# Design review: a nanobody against a Bacteroidales helix-turn-helix domain protein

Target, a helix-turn-helix domain protein from Bacteroidales: MYTEEQYRYALARVEALLPRMEDETMSAPEEQELAIMSDVVASYEEEHYPLESLTLGELISYALKEQGKSQAELARELGISPSRVSDFVNDKSEPSLSLAGRICQALGLSAELVLGCATPTYA

Starting nanobody, numbered sequentially along the chain: EVQLVESGGGLVQPGRSLTLSCAASGFDFSDAGMGWYRQAPGKQRELVAAIFGGGSIYADSVKGRFTISRDNAKNSIYLQMNSLRPEDTALYYCAATLDYGSPDYYWGQGTQVTVSS

Computed backbone of the complex, before any changes:
């Protein structure tokens, strides 16, 4: 629906306007623009980045919930401890490439989706 | 100095058409986000149409009736207004965002459009 150039413009506008929203100093034109540009951003992201904004841990959590599967069940399928699965789910560590492939198989996820996940921020 | 000068407003009957023009100077026109806003008596200024990033967006109330366009050679934007209705009566303003990382707008002085039988 929107172009990448429109998306980048809309994102910059939302960022520029957010401080005035937080300070409650927005004018009516600014409110109208923020609403429209936020819709551009959301629509573009929904079309182009639906699950790729998730970290690997978030993706695993989502997949387990969708399948009604526990972390303990995943751990048994992978042949690893539940604490290692918990570490992956909470973004405390990353699996090896080999283990990531087994996670894809266990959860029915494409390797492309798993490799495209967002990098978690470390403290 | 940034200047935006609107023209083309007037009194017209419902169902008729007008073309508004906005001539811009004092900034790099080709990269600016541009738009038309309007303000009816007793109401807040509202977005009508914007042109940015190689495309255009419109308020729901004017979709299919109004068309925004840009001519970079003339440093101008236009608003073609067809099938005008009494509720389109307002002061129409040209607006520009020169540095889109800044929230600030540049405004023209407005051109009045009045739709009345």
């Amino acid at each position: 629906m929107y172009t990448e150039e429109q998306y980048r413009y809309a994102l910059a506008r939302v960022e520029a306007l957010l401080p005035r929203m937080e300070d409650e100093t927005m004018s009516a034109p600014e409110e109208q623009e923020l609403a429209i540009m936020s819709d551009v951003v959301a629509s573009y992201e929904e079309e182009h980045y639906p699950l790729e904004s998730l970290t690997l841990g978030e993706l695993i959590s989502y997949a387990l919930k969708e399948q009604g599967k526990s972390q303990a069940e995943l751990a048994r399928e992978l042949g690893i401890s539940p604490s290692r699965v918990s570490d992956f789910v909470n973004d405390k560590s990353e699996p090896s490439l080999s283990l990531a492939g087994r996670i894809c198989q266990a959860l029915g996820l494409s390797a492309e989706l798993v490799l495209g996940c967002a990098t978690p921020t470390y403290a | 100095e940034v200047q935006l000068v609107e023209s083309g407003g007037g009194l017209v009957q419902p169902g008729r058409s007008l073309t508004l023009s906005c001539a811009a100077s004092g900034f790099d026109f080709s990269d600016a986000g541009m738009g038309w806003y309007r303000q009816a008596p007793g109401k807040q200024r509202e977005l009508v149409a914007a042109i940015f990033g190689g495309g255009s967006i419109y308020a729901d109330s004017v979709k299919g009736r109004f068309t925004i366009s840009r001519d970079n050679a003339k440093n101008s934007i236009y608003l073609q207004m067809n099938s005008l209705r009494p509720e389109d009566t307002a002061l129409y303003y040209c607006a520009a965002t020169l540095d889109y990382g800044s929230p600030d707008y540049y405004w023209g002085q407005g051109t009045q459009v009045t739709v009345s039988s």

All structures and binding effects described here were computed, and none was measured.

## Round 1: Y100->P/G101->Y

Predicted binding with Y100->P/G101->Y improved. In CDR3, Y100 had rested against target Y9, A12 and R13. Proline kept the first two contacts and the backbone hydrogen bond to target R13. G101 had only grazed target A16, whereas the new tyrosine packed against target A12. A stiffer loop and better cover for that small alanine could both have helped. The pair was carried forward in the parent sequence.

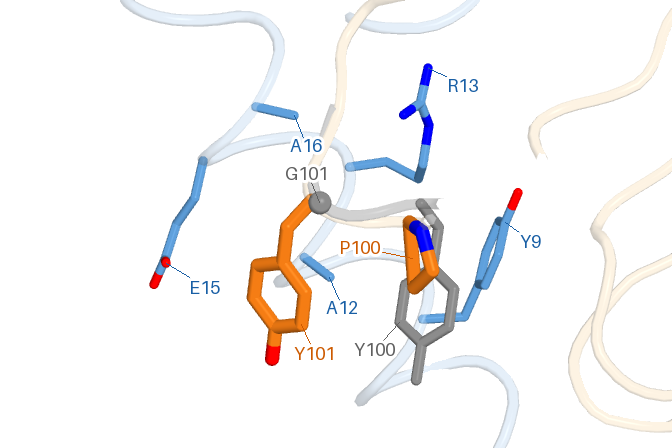
Y100->P/G101->Y near target Y9, A12, R13 and A16, with old side chains in gray, new ones in orange and target residues in blue. Only one of the repeated predictions is pictured each time, with dashes for its possible hydrogen bonds; the text counts only contacts that most of the models share.

## Round 2: F52->Y

The mutation was F52->Y, and the binder's modelled hold on the target became tighter. In CDR2, F52 had touched target Q6, Y9 and M37, while tyrosine kept only Y9. In the binder's framework, Y37 gained a hydrogen bond to target E33, and E46 and L47 settled against target Q32 and E33, respectively. Backbone hydrogen bonds to target T3 and Q32 disappeared. The benefit may therefore have come from a reseating of the binder. Y52 joined the parent sequence.

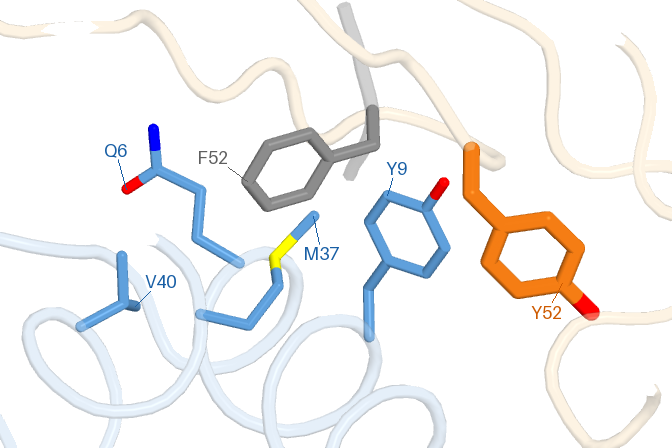
F52->Y beside target Q6, Y9, M37 and V40.

## Round 3: P100->F

When the binder carried P100->F, its expected affinity fell. Phenylalanine preserved the contact with target Y9 and the backbone hydrogen bond to target R13. CDR2 gained contacts with target E5 and Q6, though binder A50 came away from target Y9. Since the contacts at position 100 were unchanged, proline's restraint on the backbone may have been what mattered. P100 stayed.

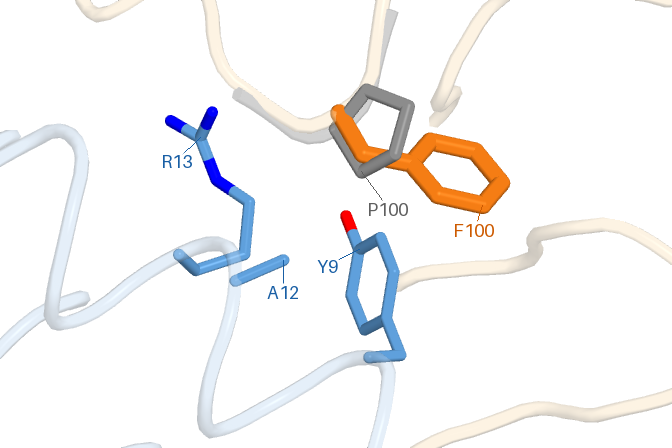
P100->F with target Y9, A12 and R13.

## Round 4: M34->F/Y52->L

The M34->F/Y52->L variant was predicted to be a worse binder than the parent sequence. M34 in CDR1 had brushed target Y9, and F34 found no steady partner. L52 reached beyond target Y9 to Y2, Q6, A10, M37 and V40, but the hydrogen bonds from binder Y37 to target E33 and from binder S56 to target Q6 were lost. Broader contact did not make a better design, and both mutations were dropped.

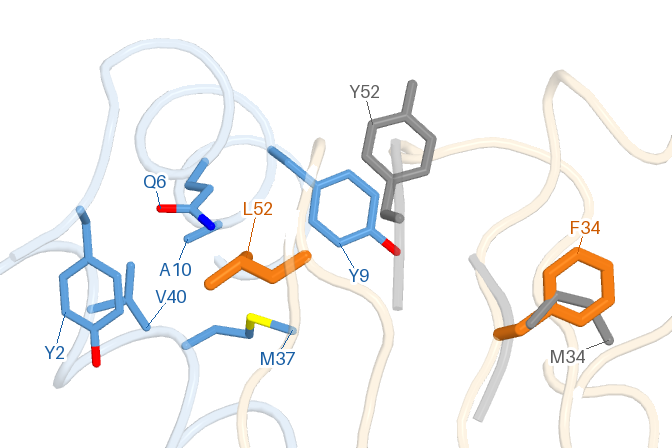
M34->F/Y52->L near target Q6, Y9, M37 and V40, with the old binder laid onto the new pose.

## Round 5: Y105->T

The computed affinity of the Y105->T variant came out behind that of the parent sequence. Y105 in CDR3 had lain against target P29 and E30 and formed a hydrogen bond with target E33. Threonine managed only a faint contact with target R13. It also has a hydroxyl, but was probably too short to reach the glutamate or replace the ring's packing. Y105 was retained.

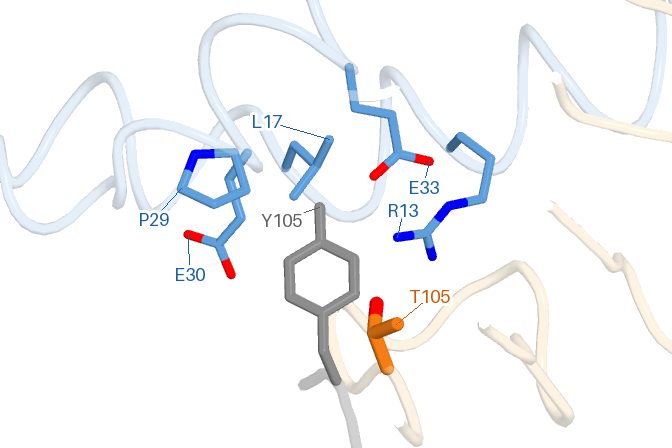
Y105->T among target R13, P29, E30 and E33.

## Round 6: T97->I/Y101->G

Modelled binding with T97->I/Y101->G worsened. In CDR3, isoleucine leaned on target R13 as threonine had, while glycine gave up the packing against target A12 for marginal contact with A12 and A16. Losing the ring and loosening the loop was a plausible cause, although T97->I could have contributed. Neither mutation was kept.

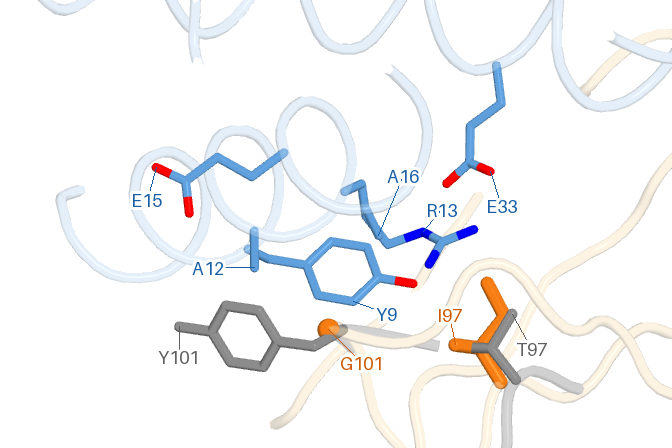
T97->I/Y101->G near target Y9, A12, R13 and A16.

## Round 7: Y101->N/S102->D

The mutations were Y101->N/S102->D, and the predicted hold on the target became looser. Asparagine only skimmed target A12 and A16, while D102 maintained serine's backbone hydrogen bond to target R13. As in round 6, the result suggested that this alanine-bearing stretch of helix suited a broad ring at binder position 101. The parent sequence stood.

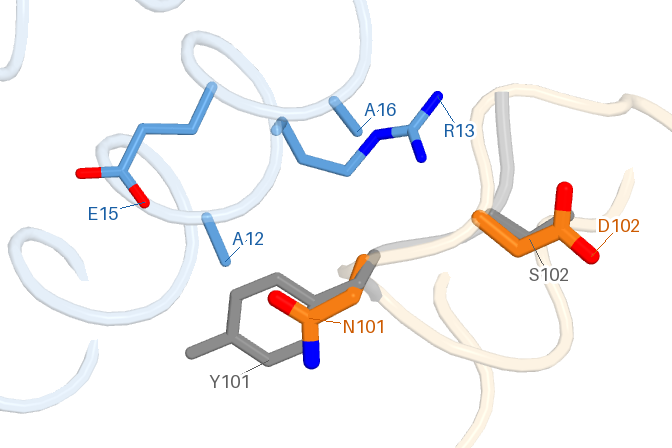
Y101->N/S102->D beside target A12, R13, E15 and A16.

## Round 8: I57->W/Y101->I

When the binder carried I57->W/Y101->I, its computed affinity fell sharply. I57 in CDR2 had nestled among target Q6, Y9, A10, M37 and V40. Tryptophan traded target A10 for I36, and I101 lost the packing against target A12. Hydrogen bonds from binder Y37 and K63 to target E33 and Y2, respectively, also vanished. Tryptophan may have been too bulky for this largely nonpolar patch, compounding the loss of Y101. Both mutations were discarded.

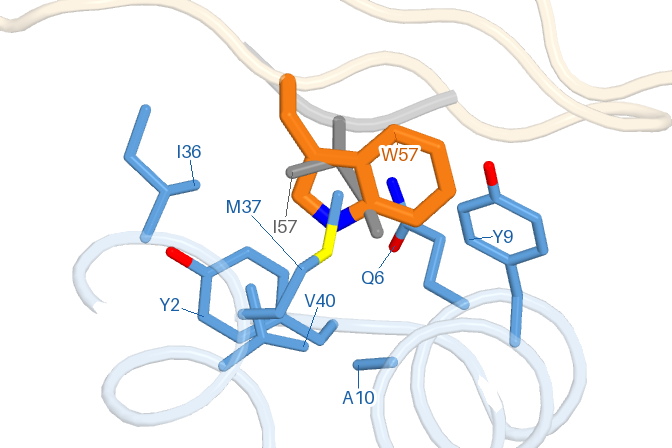
I57->W among target Q6, Y9, A10, I36, M37 and V40.

## Round 9: S56->T/P100->A

The S56->T/P100->A variant was modelled as a far worse binder than the parent sequence. T56 kept the backbone hydrogen bond to target Q6, and A100 kept proline's contacts with target Y9 and R13. Elsewhere, binder Y37 lost its bond to target E33 and binder A50 left target Y9, while binder G54 gained a bond to target E5. These shifts did not readily explain so large a drop, which may have reflected altered loop shape or flexibility. Neither mutation advanced.

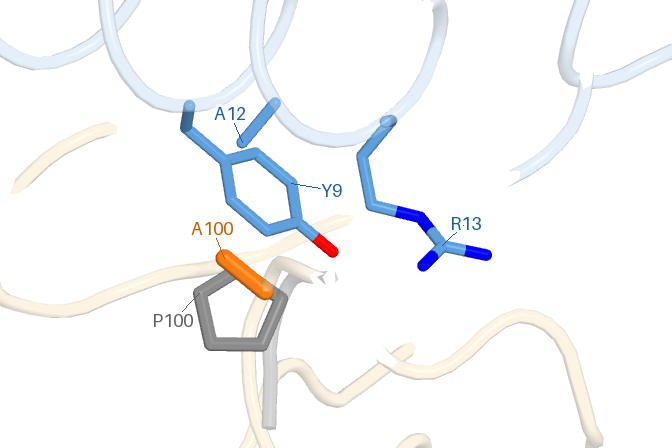
P100->A with target Y9, A12 and R13.

## Round 10: Y58->W/P103->V

Set against the parent sequence, the predicted affinity of Y58->W/P103->V came out behind. Either ring at position 58 scarcely reached target I36. Valine added target A16 to proline's contact with R20, but binder A50 and I57 both left target Y9, and binder Y37 lost its bond to target E33. Those losses may have outweighed the local gain, and the pair was dropped.

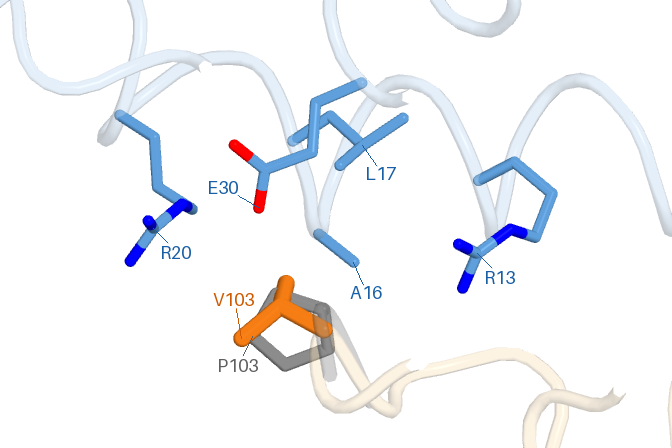
P103->V near target A16, L17 and R20.

## Round 11: G54->D/S56->A

Computed binding with G54->D/S56->A held about level. G54 had hardly met target E5. Aspartate formed a backbone hydrogen bond to it but brought two negative charges together, effects that may have cancelled. A56 preserved the backbone bond to target Q6, which thus did not need serine's hydroxyl. The parent sequence was unchanged.

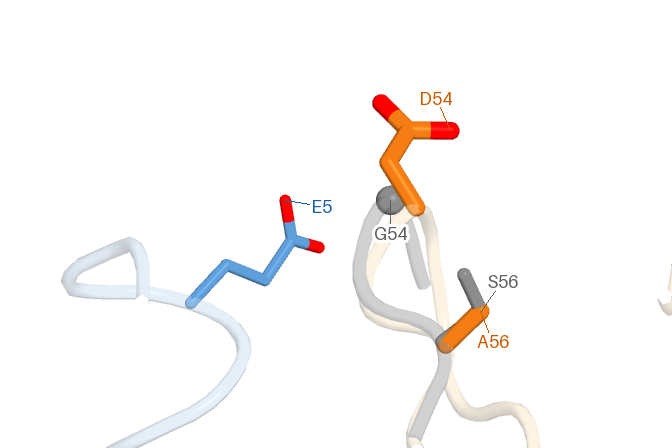
G54->D/S56->A beside target E5.

## Round 12: I51->V/Y58->R

The mutations were I51->V/Y58->R, and the modelled hold on the target became much looser. I51 and Y58 had only brushed target Y9 and I36, respectively, and neither replacement made steady contact. Binder A50 also left target Y9, and binder K63 lost its hydrogen bond to target Y2. So large a penalty at such peripheral positions suggested that one or both supported the shape of CDR2. Both original residues stayed.

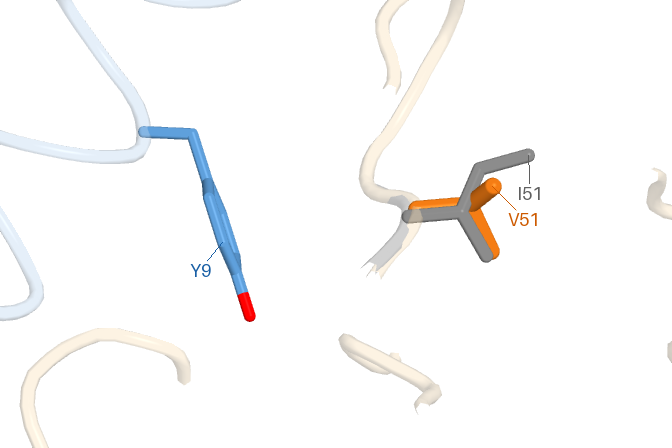
I51->V near target Y9.

## Round 13: P103->I

When the binder carried P103->I, its expected affinity held roughly steady. Like valine earlier, isoleucine touched target A16 as well as R20, and binder Y105 gained packing against target E33. However, the salt bridge from binder D104 to target R20 broke, and binder A50 and I57 left target Y9. Gains and losses appeared to balance, and P103 remained.

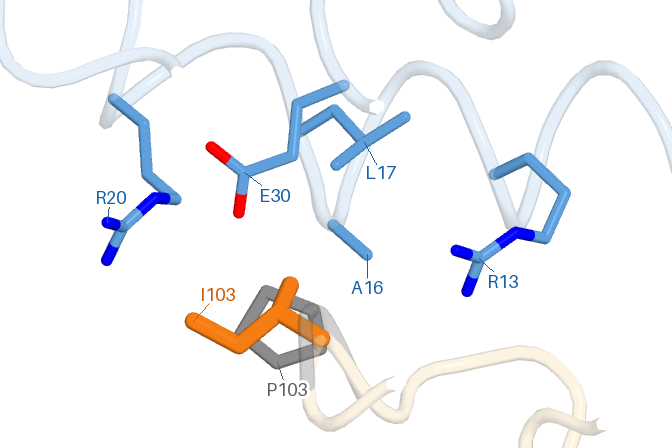
P103->I near target A16, L17 and R20.

## Round 14: G55->A/S56->A

The G55->A/S56->A variant was predicted to be a better binder than the parent sequence. Where glycine had only grazed target E5 and Q6, A55 packed against both. A56 kept the backbone hydrogen bond to target Q6, and binder G54 gained one to target E5. The methyl group at position 55 may have filled a gap and steadied the turn without adding charge, though neither mutation was tested alone. Both entered the parent sequence.

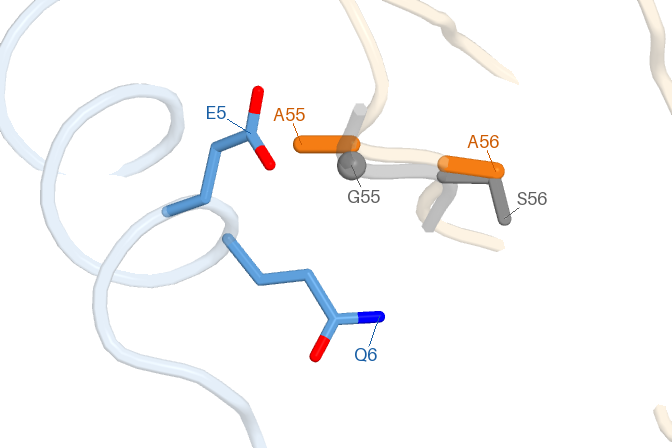
G55->A/S56->A beside target E5 and Q6.

## Round 15: Y101->W/S102->Y

The computed affinity of Y101->W/S102->Y came out about even with that of the parent sequence. Tryptophan covered target A12 as tyrosine had, and Y102 retained the backbone bond to target R13, although binder G54 lost its bond to target E5. Another aromatic ring seemed acceptable at position 101, but the extra bulk found no new partners. Neither mutation was adopted.

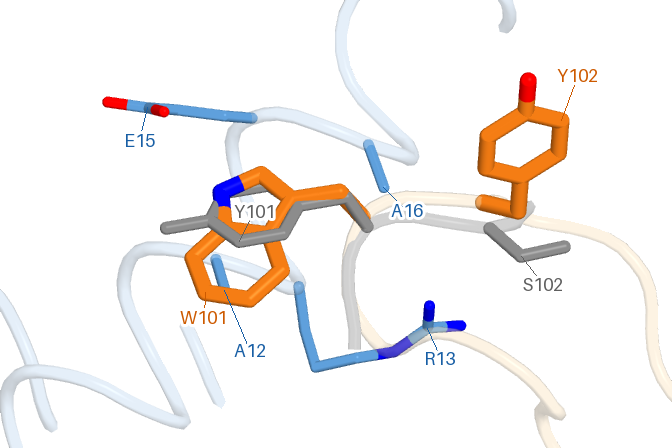
Y101->W/S102->Y with target A12, R13, E15 and A16.

## Round 16: D31->E

Predicted binding with D31->E held about level. Neither acidic residue at this CDR1 position made lasting contact with the target, so a longer side chain of the same charge presumably had little to act on. D31 stayed.

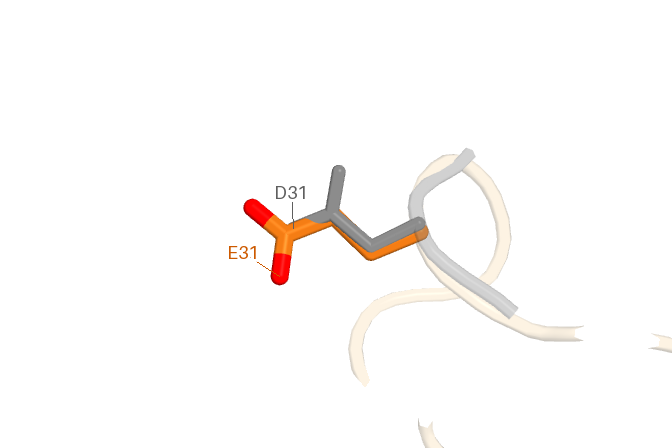
D31->E, with no target residue close enough to be drawn.

## Round 17: S102->D

The mutation was S102->D, and the modelled hold on the target was neither clearly tighter nor looser. The backbone hydrogen bond to target R13 persisted, and the new carboxylate formed no salt bridge with it. This tolerance pointed to Y101->N as the likelier cause of the loss in round 7, although the parent sequence had since changed. S102 was retained.

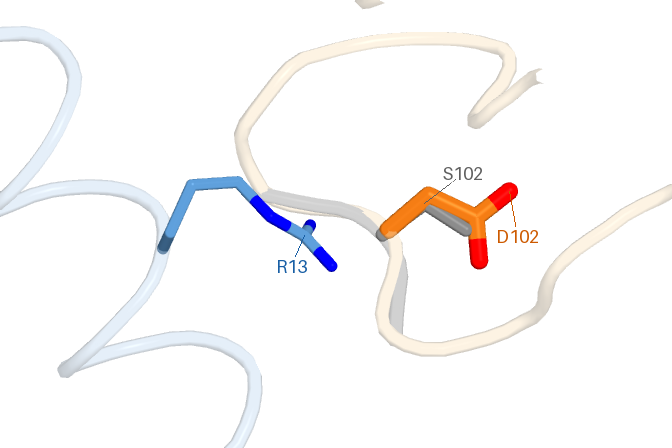
S102->D beside target R13.

## Round 18: I51->F/S102->G

When the binder carried I51->F/S102->G, its predicted affinity fell steeply. F51 still only skimmed target Y9, and G102 kept the backbone bond to target R13. Yet the framework contacts that binder Y37, E46 and L47 had gained in round 2 disappeared, while others formed with target Q32, I36 and M37. Phenylalanine may have displaced CDR2, or glycine may have slackened CDR3. The pair was discarded.

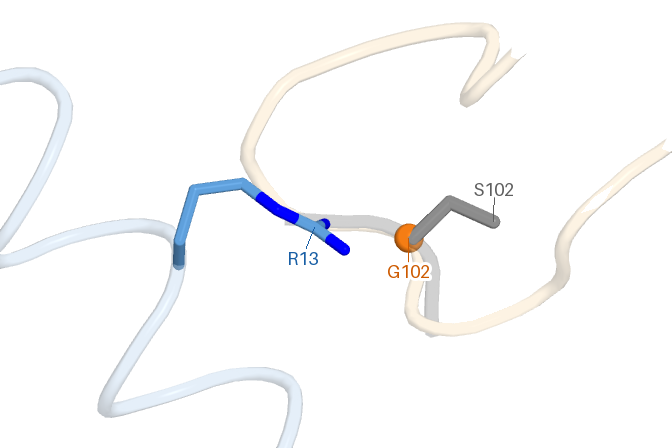
S102->G beside target R13.

## Round 19: P100->E/Y101->G

The P100->E/Y101->G variant was computed to be a worse binder than the parent sequence. Glutamate kept proline's contacts with target Y9 and R13 and added A12, but G101 only grazed target R13 and A16. Removing both the proline and the ring probably left a more flexible, less well packed loop. Neither mutation was kept.

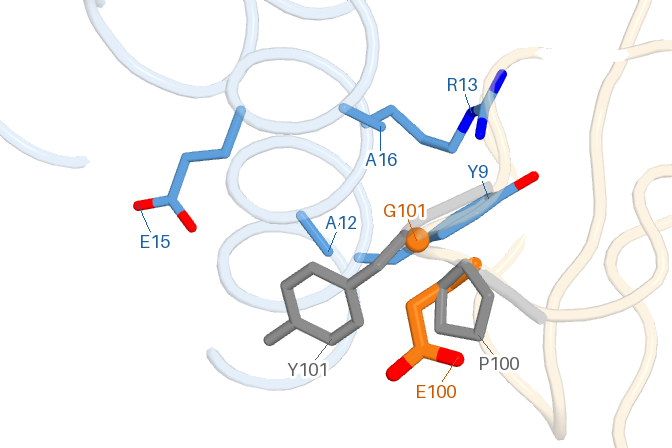
P100->E/Y101->G near target Y9, A12, R13 and A16.

## The best design and what the predictions favored

The best design came from round 14 and carried F52->Y/G55->A/S56->A/Y100->P/G101->Y. It was predicted to bind far better than the starting nanobody, with moderate confidence in the modelled interface.

Its sequence: EVQLVESGGGLVQPGRSLTLSCAASGFDFSDAGMGWYRQAPGKQRELVAAIYGGAAIYADSVKGRFTISRDNAKNSIYLQMNSLRPEDTALYYCAATLDPYSPDYYWGQGTQVTVSS

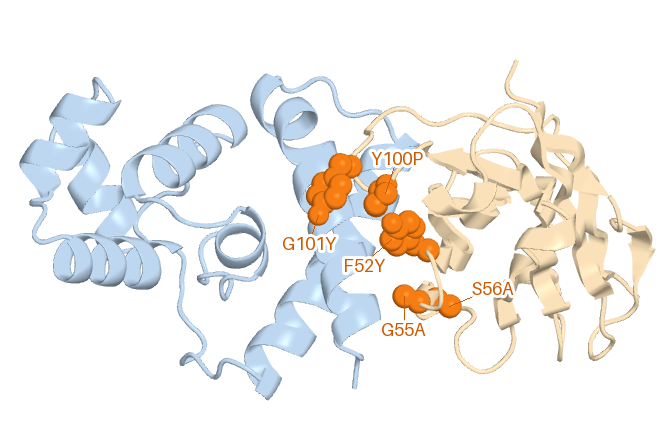
The whole final complex, with the target in pale blue, the binder in pale orange and side chains that differ from the start as orange spheres.

In CDR2, the predictions favored tyrosine at position 52 against target Y9, alanines at 55 and 56 beside target E5 and Q6, and isoleucine at 57 in the patch around target A10, M37 and V40. Binder framework residues Y37, Q44 to L47 and W107 covered the target between A28 and I36. Every variant that lost the hydrogen bond from binder Y37 to target E33 fared worse.

In CDR3, they favored proline at 100, an aromatic ring at 101 over target A12, and tyrosine at 105 reaching target P29, E30 and E33. Binder T97 and the backbone at 100 and 102 engaged target R13, while binder P103 and D104 met target R20. Aspartate at 102 and isoleucine at 103 were tolerated without benefit.

The predictions argued against replacing binder P100 or shrinking Y101 or Y105. The largest losses came with I57->W, S56->T/P100->A and both replacements of I51, always in double mutants, so individual blame remained uncertain. Extra contacts at one position were a poor guide, and the favored designs kept the surrounding interface engaged as well.